Minibinder design against a Dyadobacter YcfA family protein

The target was a YcfA family protein from Dyadobacter.

Target sequence: MTQIKKLLAWFHSKPKDLVWRELILILKFYGYEELPPGKTGGSRIKFADHEKRIISLHKPHPTPIVKSYVIDQIITTLKENGKIKND

Starting binder sequence: SEEEEERLAMELIIAIMGGVLGGKPREKVMRKVRRIMGRISYRSALEVLNVIRELAEENELSPKGARLLEEVLREMARLVRRKRREVLAQ

Folding the sequences together gives this model.
Amino acid sequence: MTQIKKLLAWFHSKPKDLVWRELILILKFYGYEELPPGKTGGSRIKFADHEKRIISLHKPHPTPIVKSYVIDQIITTLKENGKIKND
Amino acid sequence: SEEEEERLAMELIIAIMGGVLGGKPREKVMRKVRRIMGRISYRSALEVLNVIRELAEENELSPKGARLLEEVLREMARLVRRKRREVLAQ
Repeated sequence: MTQIKKLLAWFHSKPKDLVWRELILILKFYGYEELPPGKTGGSRIKFADHEKRIISLHKPHPTPIVKSYVIDQIITTLKENGKIKND
Repeated sequence: SEEEEERLAMELIIAIMGGVLGGKPREKVMRKVRRIMGRISYRSALEVLNVIRELAEENELSPKGARLLEEVLREMARLVRRKRREVLAQ
């Protein structure tokens, strides 16, 4: 078995130490690709799936650790967009 | 290397699921399937196939996503059978 199932299970556990690189893999798993930066140049990085749904995030700084409330927001968005089953 | 094969397997799984769940174009997904399947071992290919089936069952699929999954699984099964014949011939 590959590590992707372990990563997804860990993501759904809302860990304290998920890093940005791991989050990018998870977003790609659900079909989100990073968009080019906007002309106005804000610090947000935008991701879009092929149905034009958007997830907009701040890249963590100075450490790469993604805060748990961000993970909660992403999970909620994925459920609303039909990517994850509602329970 | 073993590490490179693990990386390729992860890349393949993510590409397939991104198409199945996220609507990435069928042609891009199938191209990556063929490319990576040609670069990984029979054993890794079997593992990827099993993982894809399990992940698909754990997620909600649109009708379009389900059709892509069937196409992917059919092609992967064909390529796995080819790899198996190559292993047995050696």

All structures and effects on binding described here were computed, not measured.

1. The mutant carrying p.Lys24Arg and p.Leu55Val ranked worse than the starting binder, which remained the parent. Arg24, in a loop, kept the salt bridge to target Glu33 and packed against His50 instead of Gly31. Val55, in helix 3, still touched target Phe29 but no longer reached Lys5. Binder Gly18 also lost its backbone hydrogen bond to Phe29, a possible cost of either mutation.

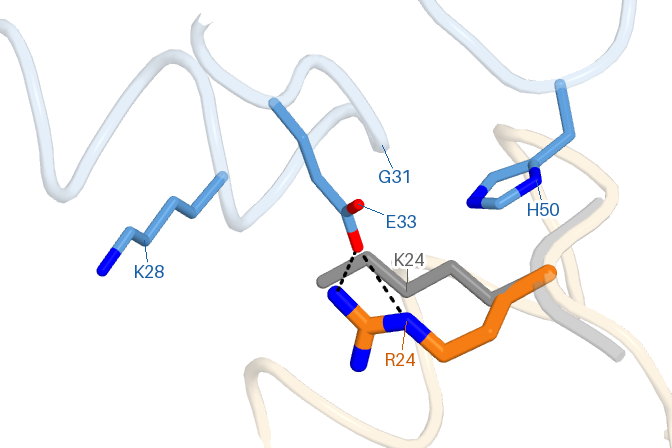
Binder p.Lys24Arg beside target Lys28, Gly31, Glu33 and His50, with the old side chain gray, the new one orange and target residues blue. Throughout, dashed lines are the polar contacts of just the one model drawn; some don't hold up in repeat predictions, and the text doesn't count them.

2. Combining p.Leu21Arg, p.Glu54Ile and p.Glu58Asp was predicted to destabilize the complex greatly. No reliable binding mode emerged. In the parent, Leu21 of helix 1 lay against target Phe29 and Tyr30, while Glu54 and Glu58 of helix 3 paired with target Lys5. Adding charge at an aromatic patch, removing one acid and shortening the other could each have contributed.

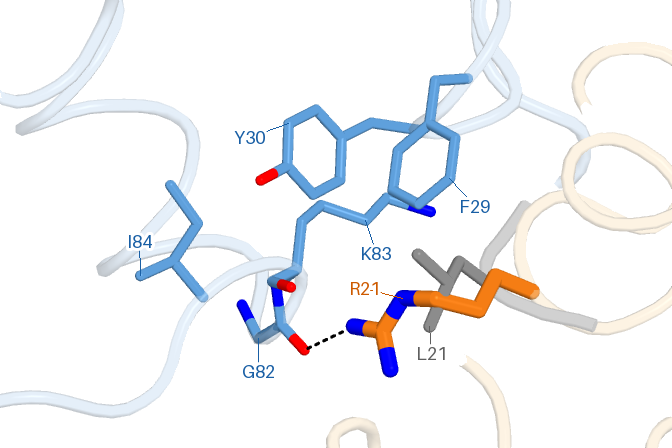
Binder p.Leu21Arg with target Phe29, Tyr30 and Lys83.

3. With p.Met10Tyr, p.Gly18Leu and p.Asn59Tyr, the binder ranked far worse. It could not be placed on the target with confidence. In the parent's helix 1, Met10 rested on target Gln3 and Ile4, and Gly18 hydrogen-bonded to Phe29, backbone to backbone. Loop residue Asn59 only grazed target Lys83. All three replacements were bulkier, and leucine may have blocked the close approach that glycine allowed.

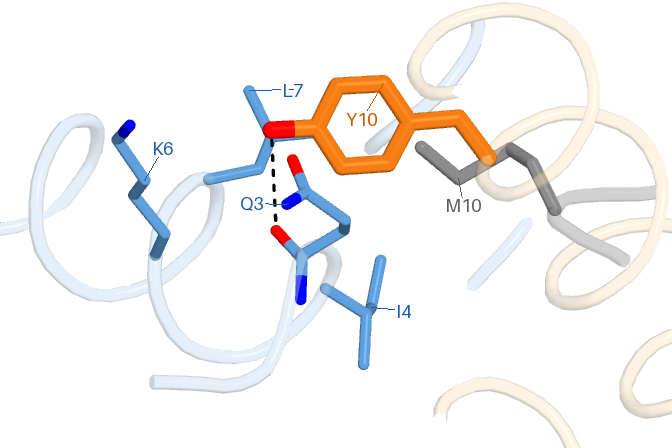
Binder p.Met10Tyr near target Gln3, Ile4, Lys6 and Leu7.

4. The mutations p.Met10Arg, p.Pro25Met and p.Glu58Val together ranked far below the parent. The docking was again uncertain. Arginine brought charge to a position beside hydrophobic target Ile4, and valine could not replace the salt bridge from Glu58 to target Lys5. Binder Pro25 had made no consistent contact, though it may have shaped its loop.

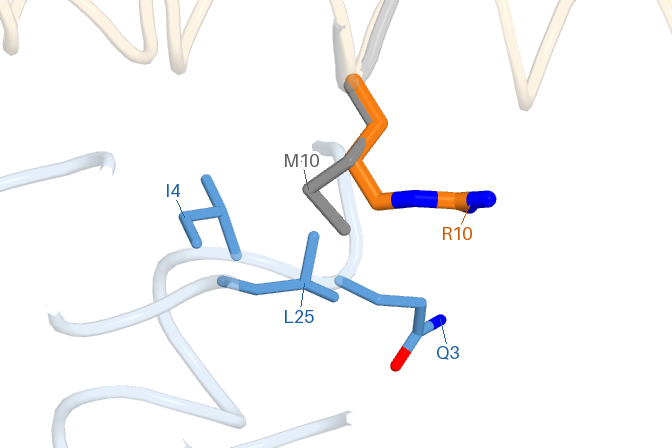
Binder p.Met10Arg, overlaid on the parent complex, with target Gln3, Ile4 and Leu25.

5. Introducing p.Ile14Tyr and p.Gly22Thr was predicted to destabilize the complex severely. The model gave no trustworthy placement. Binder Ile14 had sat among target Ile4, Leu25 and Lys28, where a tyrosine ring may not have fitted. Gly22, at the end of helix 1, had skimmed target Tyr30, Gly31, His50 and Lys83, so threonine might also have crowded the surface.

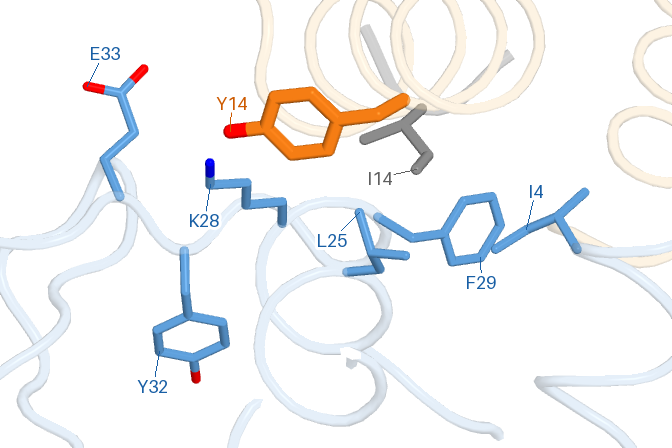
Binder p.Ile14Tyr among target Ile4, Leu25, Lys28 and Phe29.

6. The pair p.Met10Asp and p.Leu55Val ranked far worse. No dependable complex was obtained. Val55 had still allowed docking in mutant 1, which cast suspicion on Asp10, although neither was tested alone. A charged carboxylate is costly to bury against a side chain such as that of target Ile4.

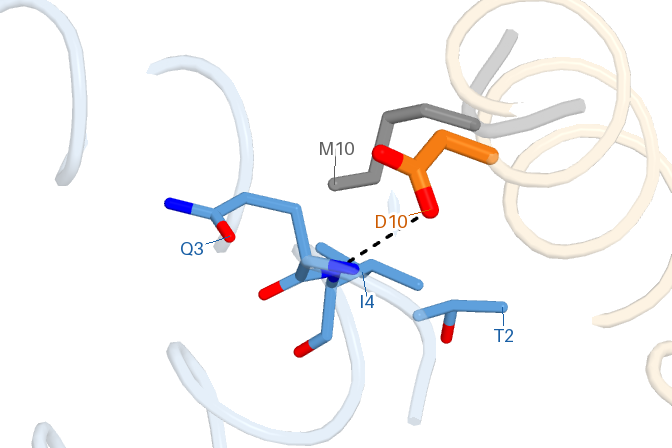
Binder p.Met10Asp next to target Thr2, Gln3 and Ile4.

7. A mutant with p.Met17Leu, p.Leu21Ile and p.Glu47Asp ranked below the parent. In helix 1, Leu17 kept the contact with target Phe29, and Ile21 those with Phe29 and Tyr30. The shorter Asp47 in helix 3 lost hold of target Met1. The salt bridge from binder Glu58 to target Lys5 and the packing of binder Lys24 on Gly31 also disappeared, suggesting that these peripheral losses added up.

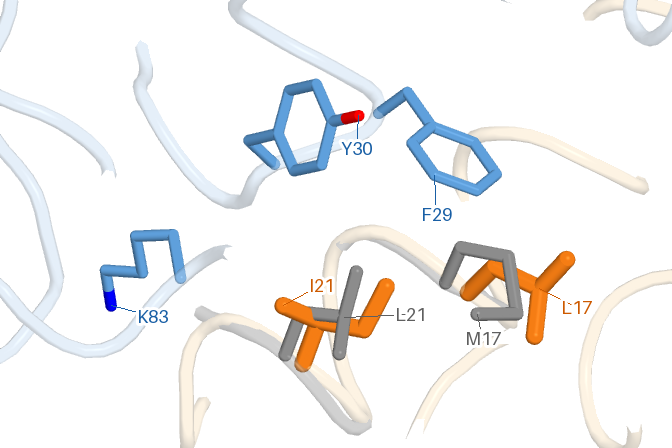
Binder p.Leu21Ile and p.Met17Leu with target Phe29, Tyr30 and Lys83.

8. Pairing p.Met17Ile with p.Glu47Asp was predicted to be strongly destabilizing. The binder's position became unreliable. Met17 had packed against target Phe29 and Glu47 against target Met1. Both substitutions were conservative, and Asp47 had permitted docking in mutant 7, so the contacts did not explain the size of the drop.

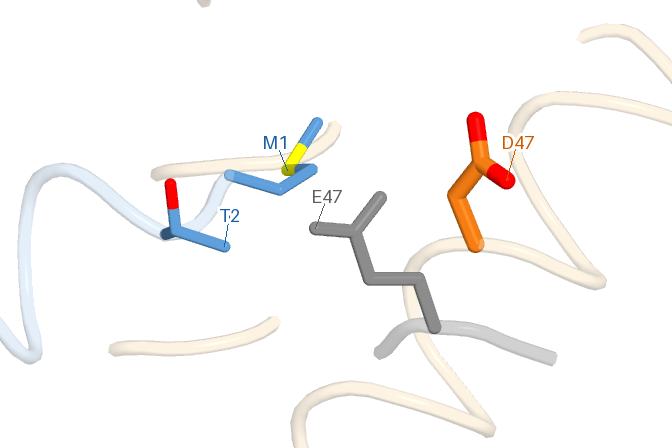
Binder p.Glu47Asp near target Met1 and Thr2.

9. The mutant with p.Val48Ala and p.Gly65Gln ranked better and became the parent. Neither position had made steady contact before. Afterwards, Ala48 in helix 3 just brushed target Met1, and Gln65 in helix 4 still had no regular partner. Binder Ile14 even lost target Ile4 and Leu25, so contacts did not account for the gain. An effect within the binder was possible, since glutamine favors a helix more than glycine does.

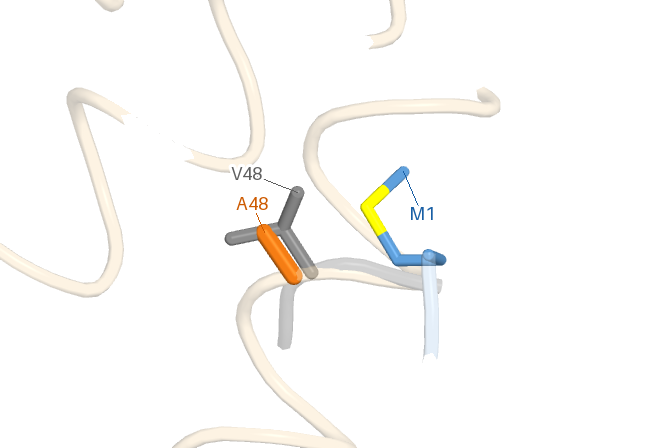
Binder p.Val48Ala with target Met1.

10. Together, p.Met10Phe, p.Gly22Phe and p.Glu60Asp ranked far worse than the new parent. No convincing binding mode was found. Gly22 had formed a backbone hydrogen bond with target His50, an approach that a phenyl ring could obstruct. Phe10 put a rigid ring where methionine had met target Ile4, and Asp60 shortened a loop residue that had leaned on target Lys85.

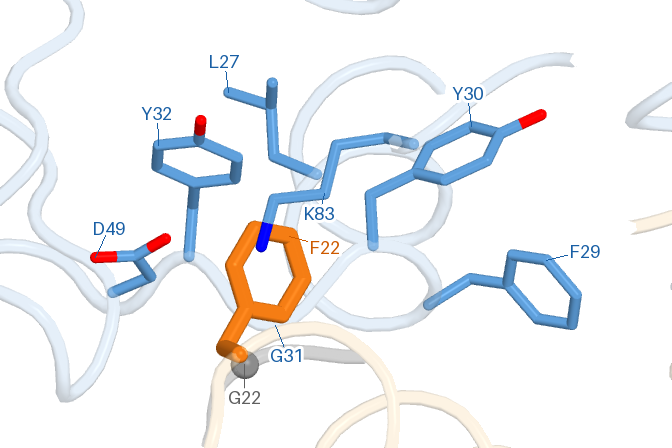
Binder p.Gly22Phe, superposed on the parent complex, with target Phe29, Tyr30, Gly31 and Lys83.

11. With p.Met17Ile and p.Glu60Val, the ranking was about level, and the parent was retained. Ile17 packed on target Phe29 as methionine had, while Val60 only grazed target Gly82 and Lys85. Binder Ile14 gained target Ile4, Leu25 and Phe29, but Gly18 lost its hydrogen bond to Phe29, and Leu21 lost both Phe29 and a hydrogen bond to Lys83. Gains and losses apparently cancelled.

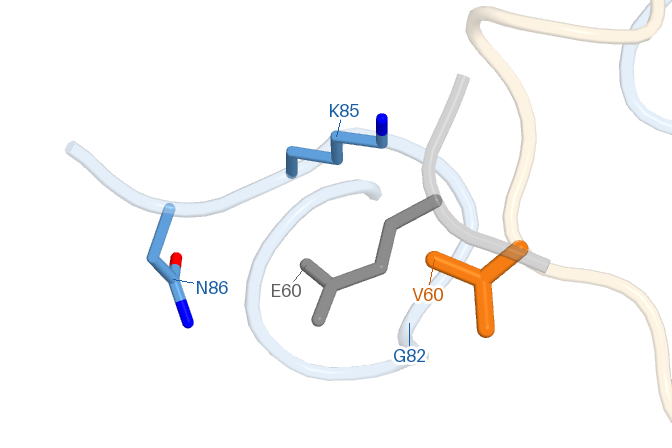
Binder p.Glu60Val beside target Gly82, Lys85 and Asn86.

12. The combination of p.Gly18Thr, p.Leu21Phe and p.Lys24Arg was predicted to destabilize the complex. Thr18 bonded to the backbone of target Lys28, replacing glycine's bond to Phe29. Phe21 covered target Phe29, Tyr30 and Lys83, and Arg24 formed a salt bridge with target Glu33. These contacts evidently did not make up for the losses, which included the bond from binder Gly22 to His50 and the packing of binder Leu55 on Lys5.

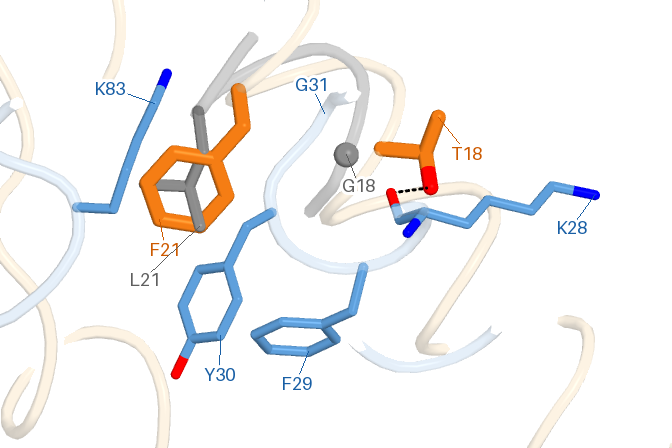
Binder p.Leu21Phe and p.Gly18Thr with target Lys28, Phe29, Tyr30 and Lys83.

13. The mutations p.Asn59Val and p.Glu60Val were predicted to stabilize the complex, and both were carried forward. Whereas Asn59 had barely reached the target, Val59 packed against Phe29. Val60 extended its contacts from Lys85 alone to the target loop from Gly82 to Lys85, and formed a backbone hydrogen bond with Lys83. Val60 had not settled this way in mutant 11, suggesting that the two nonpolar residues worked together. Binder Ile14 also regained target Ile4 and Leu25, although Leu21 and Gly22 lost hydrogen bonds.

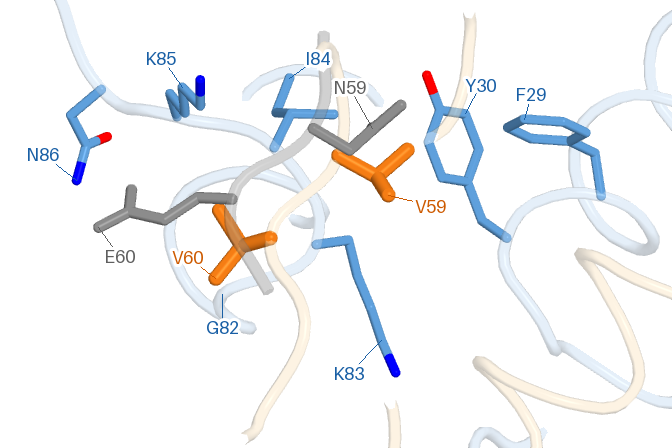
Binder p.Glu60Val and p.Asn59Val with target Phe29, Tyr30 and Gly82 through Asn86.

14. A mutant bearing p.Glu6Asp, p.Ile14Phe and p.Val51Leu ranked far worse. Phe14 added target Phe29 to isoleucine's contacts, Leu51 in helix 3 reached Met1 as well as Lys5, and Asp6 in helix 1 remained marginal. However, binder Gly18 lost its bond to Phe29, Met10 left target Gln3, and Leu55 left target Leu8. The larger side chains may have wedged the surfaces apart.

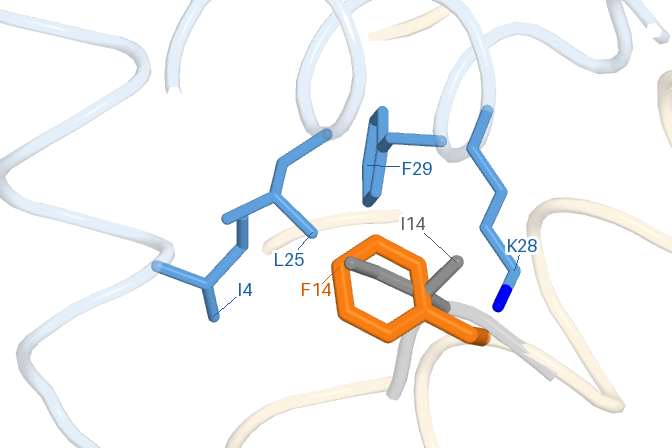
Binder p.Ile14Phe among target Ile4, Leu25, Lys28 and Phe29.

15. Adding p.Met10Trp, p.Glu47Ile and p.Glu57Asp was predicted to destabilize the complex substantially. Trp10 kept methionine's contacts with target Gln3, Ile4 and Leu25 and added Leu7. In helix 3, Asp57 preserved a backbone hydrogen bond to target Lys85, but Ile47 gave up target Met1 and Val51 lost Lys5. These modest changes did not clearly explain so large a drop.

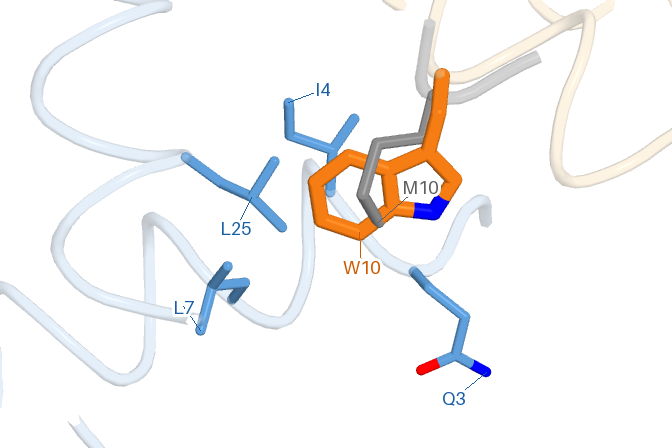
Binder p.Met10Trp against target Gln3, Ile4, Leu7 and Leu25.

16. The mutant with p.Met10Asn, p.Met17Ile and p.Ser44Thr ranked better and replaced the parent. Asn10 gave up target Leu25 but stayed against Gln3 and Ile4 and hydrogen-bonded to the Ile4 backbone. Ile17 kept target Phe29, Thr44 in helix 3 stayed clear of the target, and binder Val59 gained Tyr30. The new bond was a plausible cause, though not isolated. Asparagine is compact and neutral and, unlike aspartate, can donate a side-chain hydrogen bond.

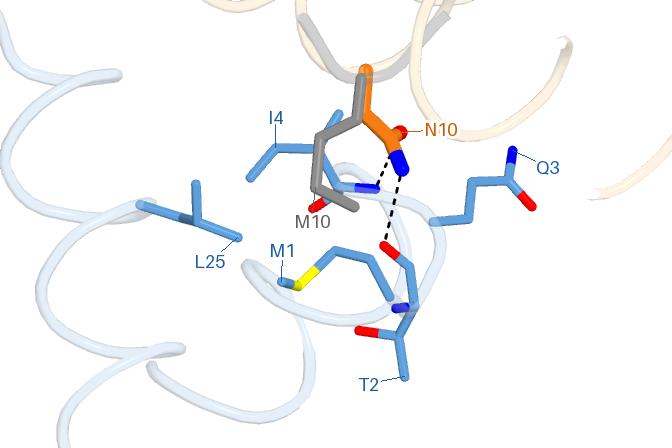
Binder p.Met10Asn with target Met1 through Ile4 and Leu25.

17. With p.Ile13Val and p.Leu55Phe, the binder ranked much worse. Val13 in helix 1 touched target Phe29 in addition to Ile4, and Phe55 added target Lys5 to Leu8 and Phe29. Nearby, binder Val59 lost Tyr30 and Val60 lost its backbone bond to Lys83. The larger ring may have displaced that binder loop.

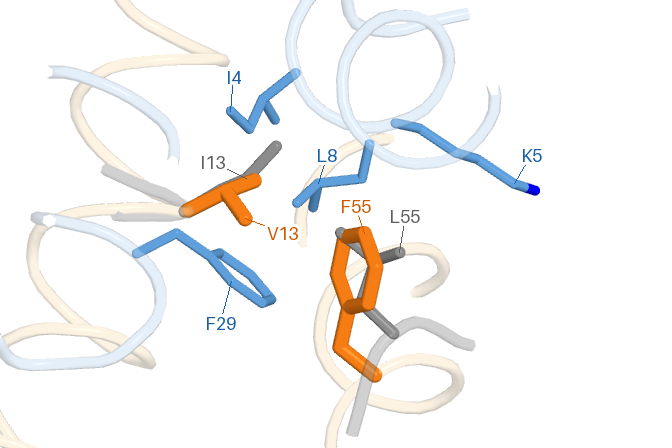
Binder p.Leu55Phe and p.Ile13Val with target Ile4, Lys5, Leu8 and Phe29.

18. The set p.Glu6Asp, p.Leu21Phe and p.Glu57Leu was predicted to destabilize the complex greatly. The binder docked differently. Asp6, at a previously marginal position, formed a salt bridge with target Arg44 and hydrogen bonds with His58 and Tyr69. Phe21 lay on target Lys52 and Arg53, away from leucine's partners Tyr30 and His50, and Leu57 lost a faint contact with target Lys85. The new contacts probably reflected loss of the original fit rather than a useful second site.

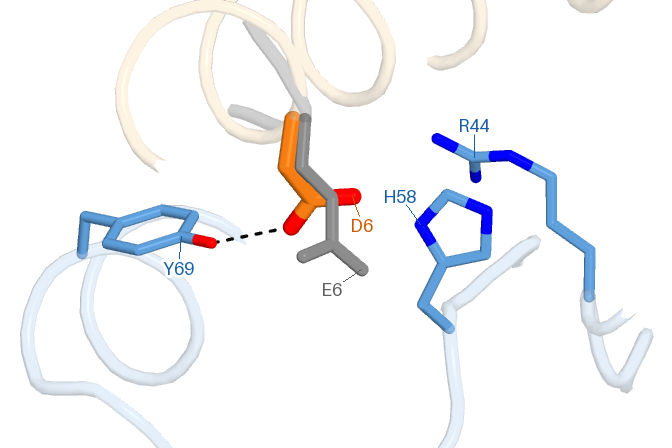
Binder p.Glu6Asp with target Arg44, His58 and Tyr69, the parent binder superposed on the mutant.

19. The mutant carrying p.Ile14Met and p.Val60Arg ranked far below the parent. The binder shifted, and Met14 met target Ile55 and Thr77 instead of Ile4, Leu25, Lys28 and Phe29. Arg60 lost valine's hold on target Lys83, Ile84 and Lys85, perhaps repelled by the lysines. The contact of binder Asn10 with Ile4 and the bond from Gly18 to Phe29 also vanished.

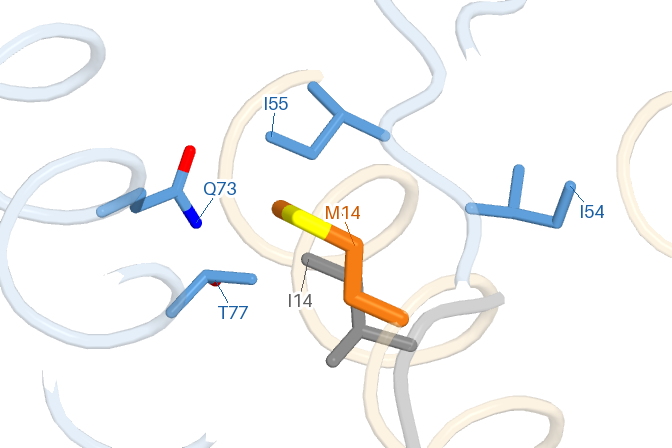
Binder p.Ile14Met with target Ile54, Ile55, Gln73 and Thr77, the parent binder overlaid on the mutant.

The best design was mutant 16, which ranked far better than the start and had a confidently predicted interface. It carried p.Met10Asn, p.Met17Ile, p.Ser44Thr, p.Val48Ala, p.Asn59Val, p.Glu60Val and p.Gly65Gln.

Final binder sequence: SEEEEERLANELIIAIIGGVLGGKPREKVMRKVRRIMGRISYRTALEALNVIRELAEEVVLSPKQARLLEEVLREMARLVRRKRREVLAQ

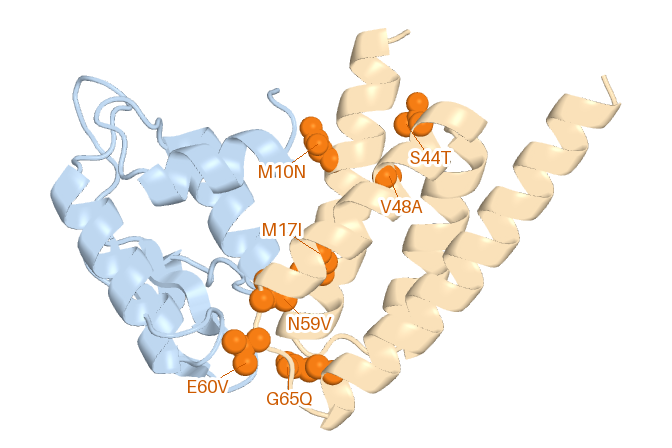
The final complex, with the target pale blue, the binder pale orange and side chains that differ from the start as orange spheres.

The predictions favored medium-sized aliphatic side chains around target Phe29. Binder Ile14, Ile17, Leu55 and Val59 surrounded that ring, while Ile13 covered target Ile4 and Leu21 covered Tyr30. Val60 lay along target Lys83 to Lys85 and bonded to the Lys83 backbone. Glycine was favored at binder positions 18 and 22, where the backbones came close. At the edges, the preferred binder residues were a small, neutral Asn10 bonded to target Ile4, Val51 and an acidic Glu54 against target Lys5, and a basic Lys24 opposite target Glu33.

The predictions disfavored aromatic residues at binder positions 10, 14, 21, 22 and 55, charge at 10 and 21, and arginine at 60. Extra contacts from larger side chains often came with the loss of backbone hydrogen bonds. Because every mutant combined several mutations, these single-position preferences remained inferences.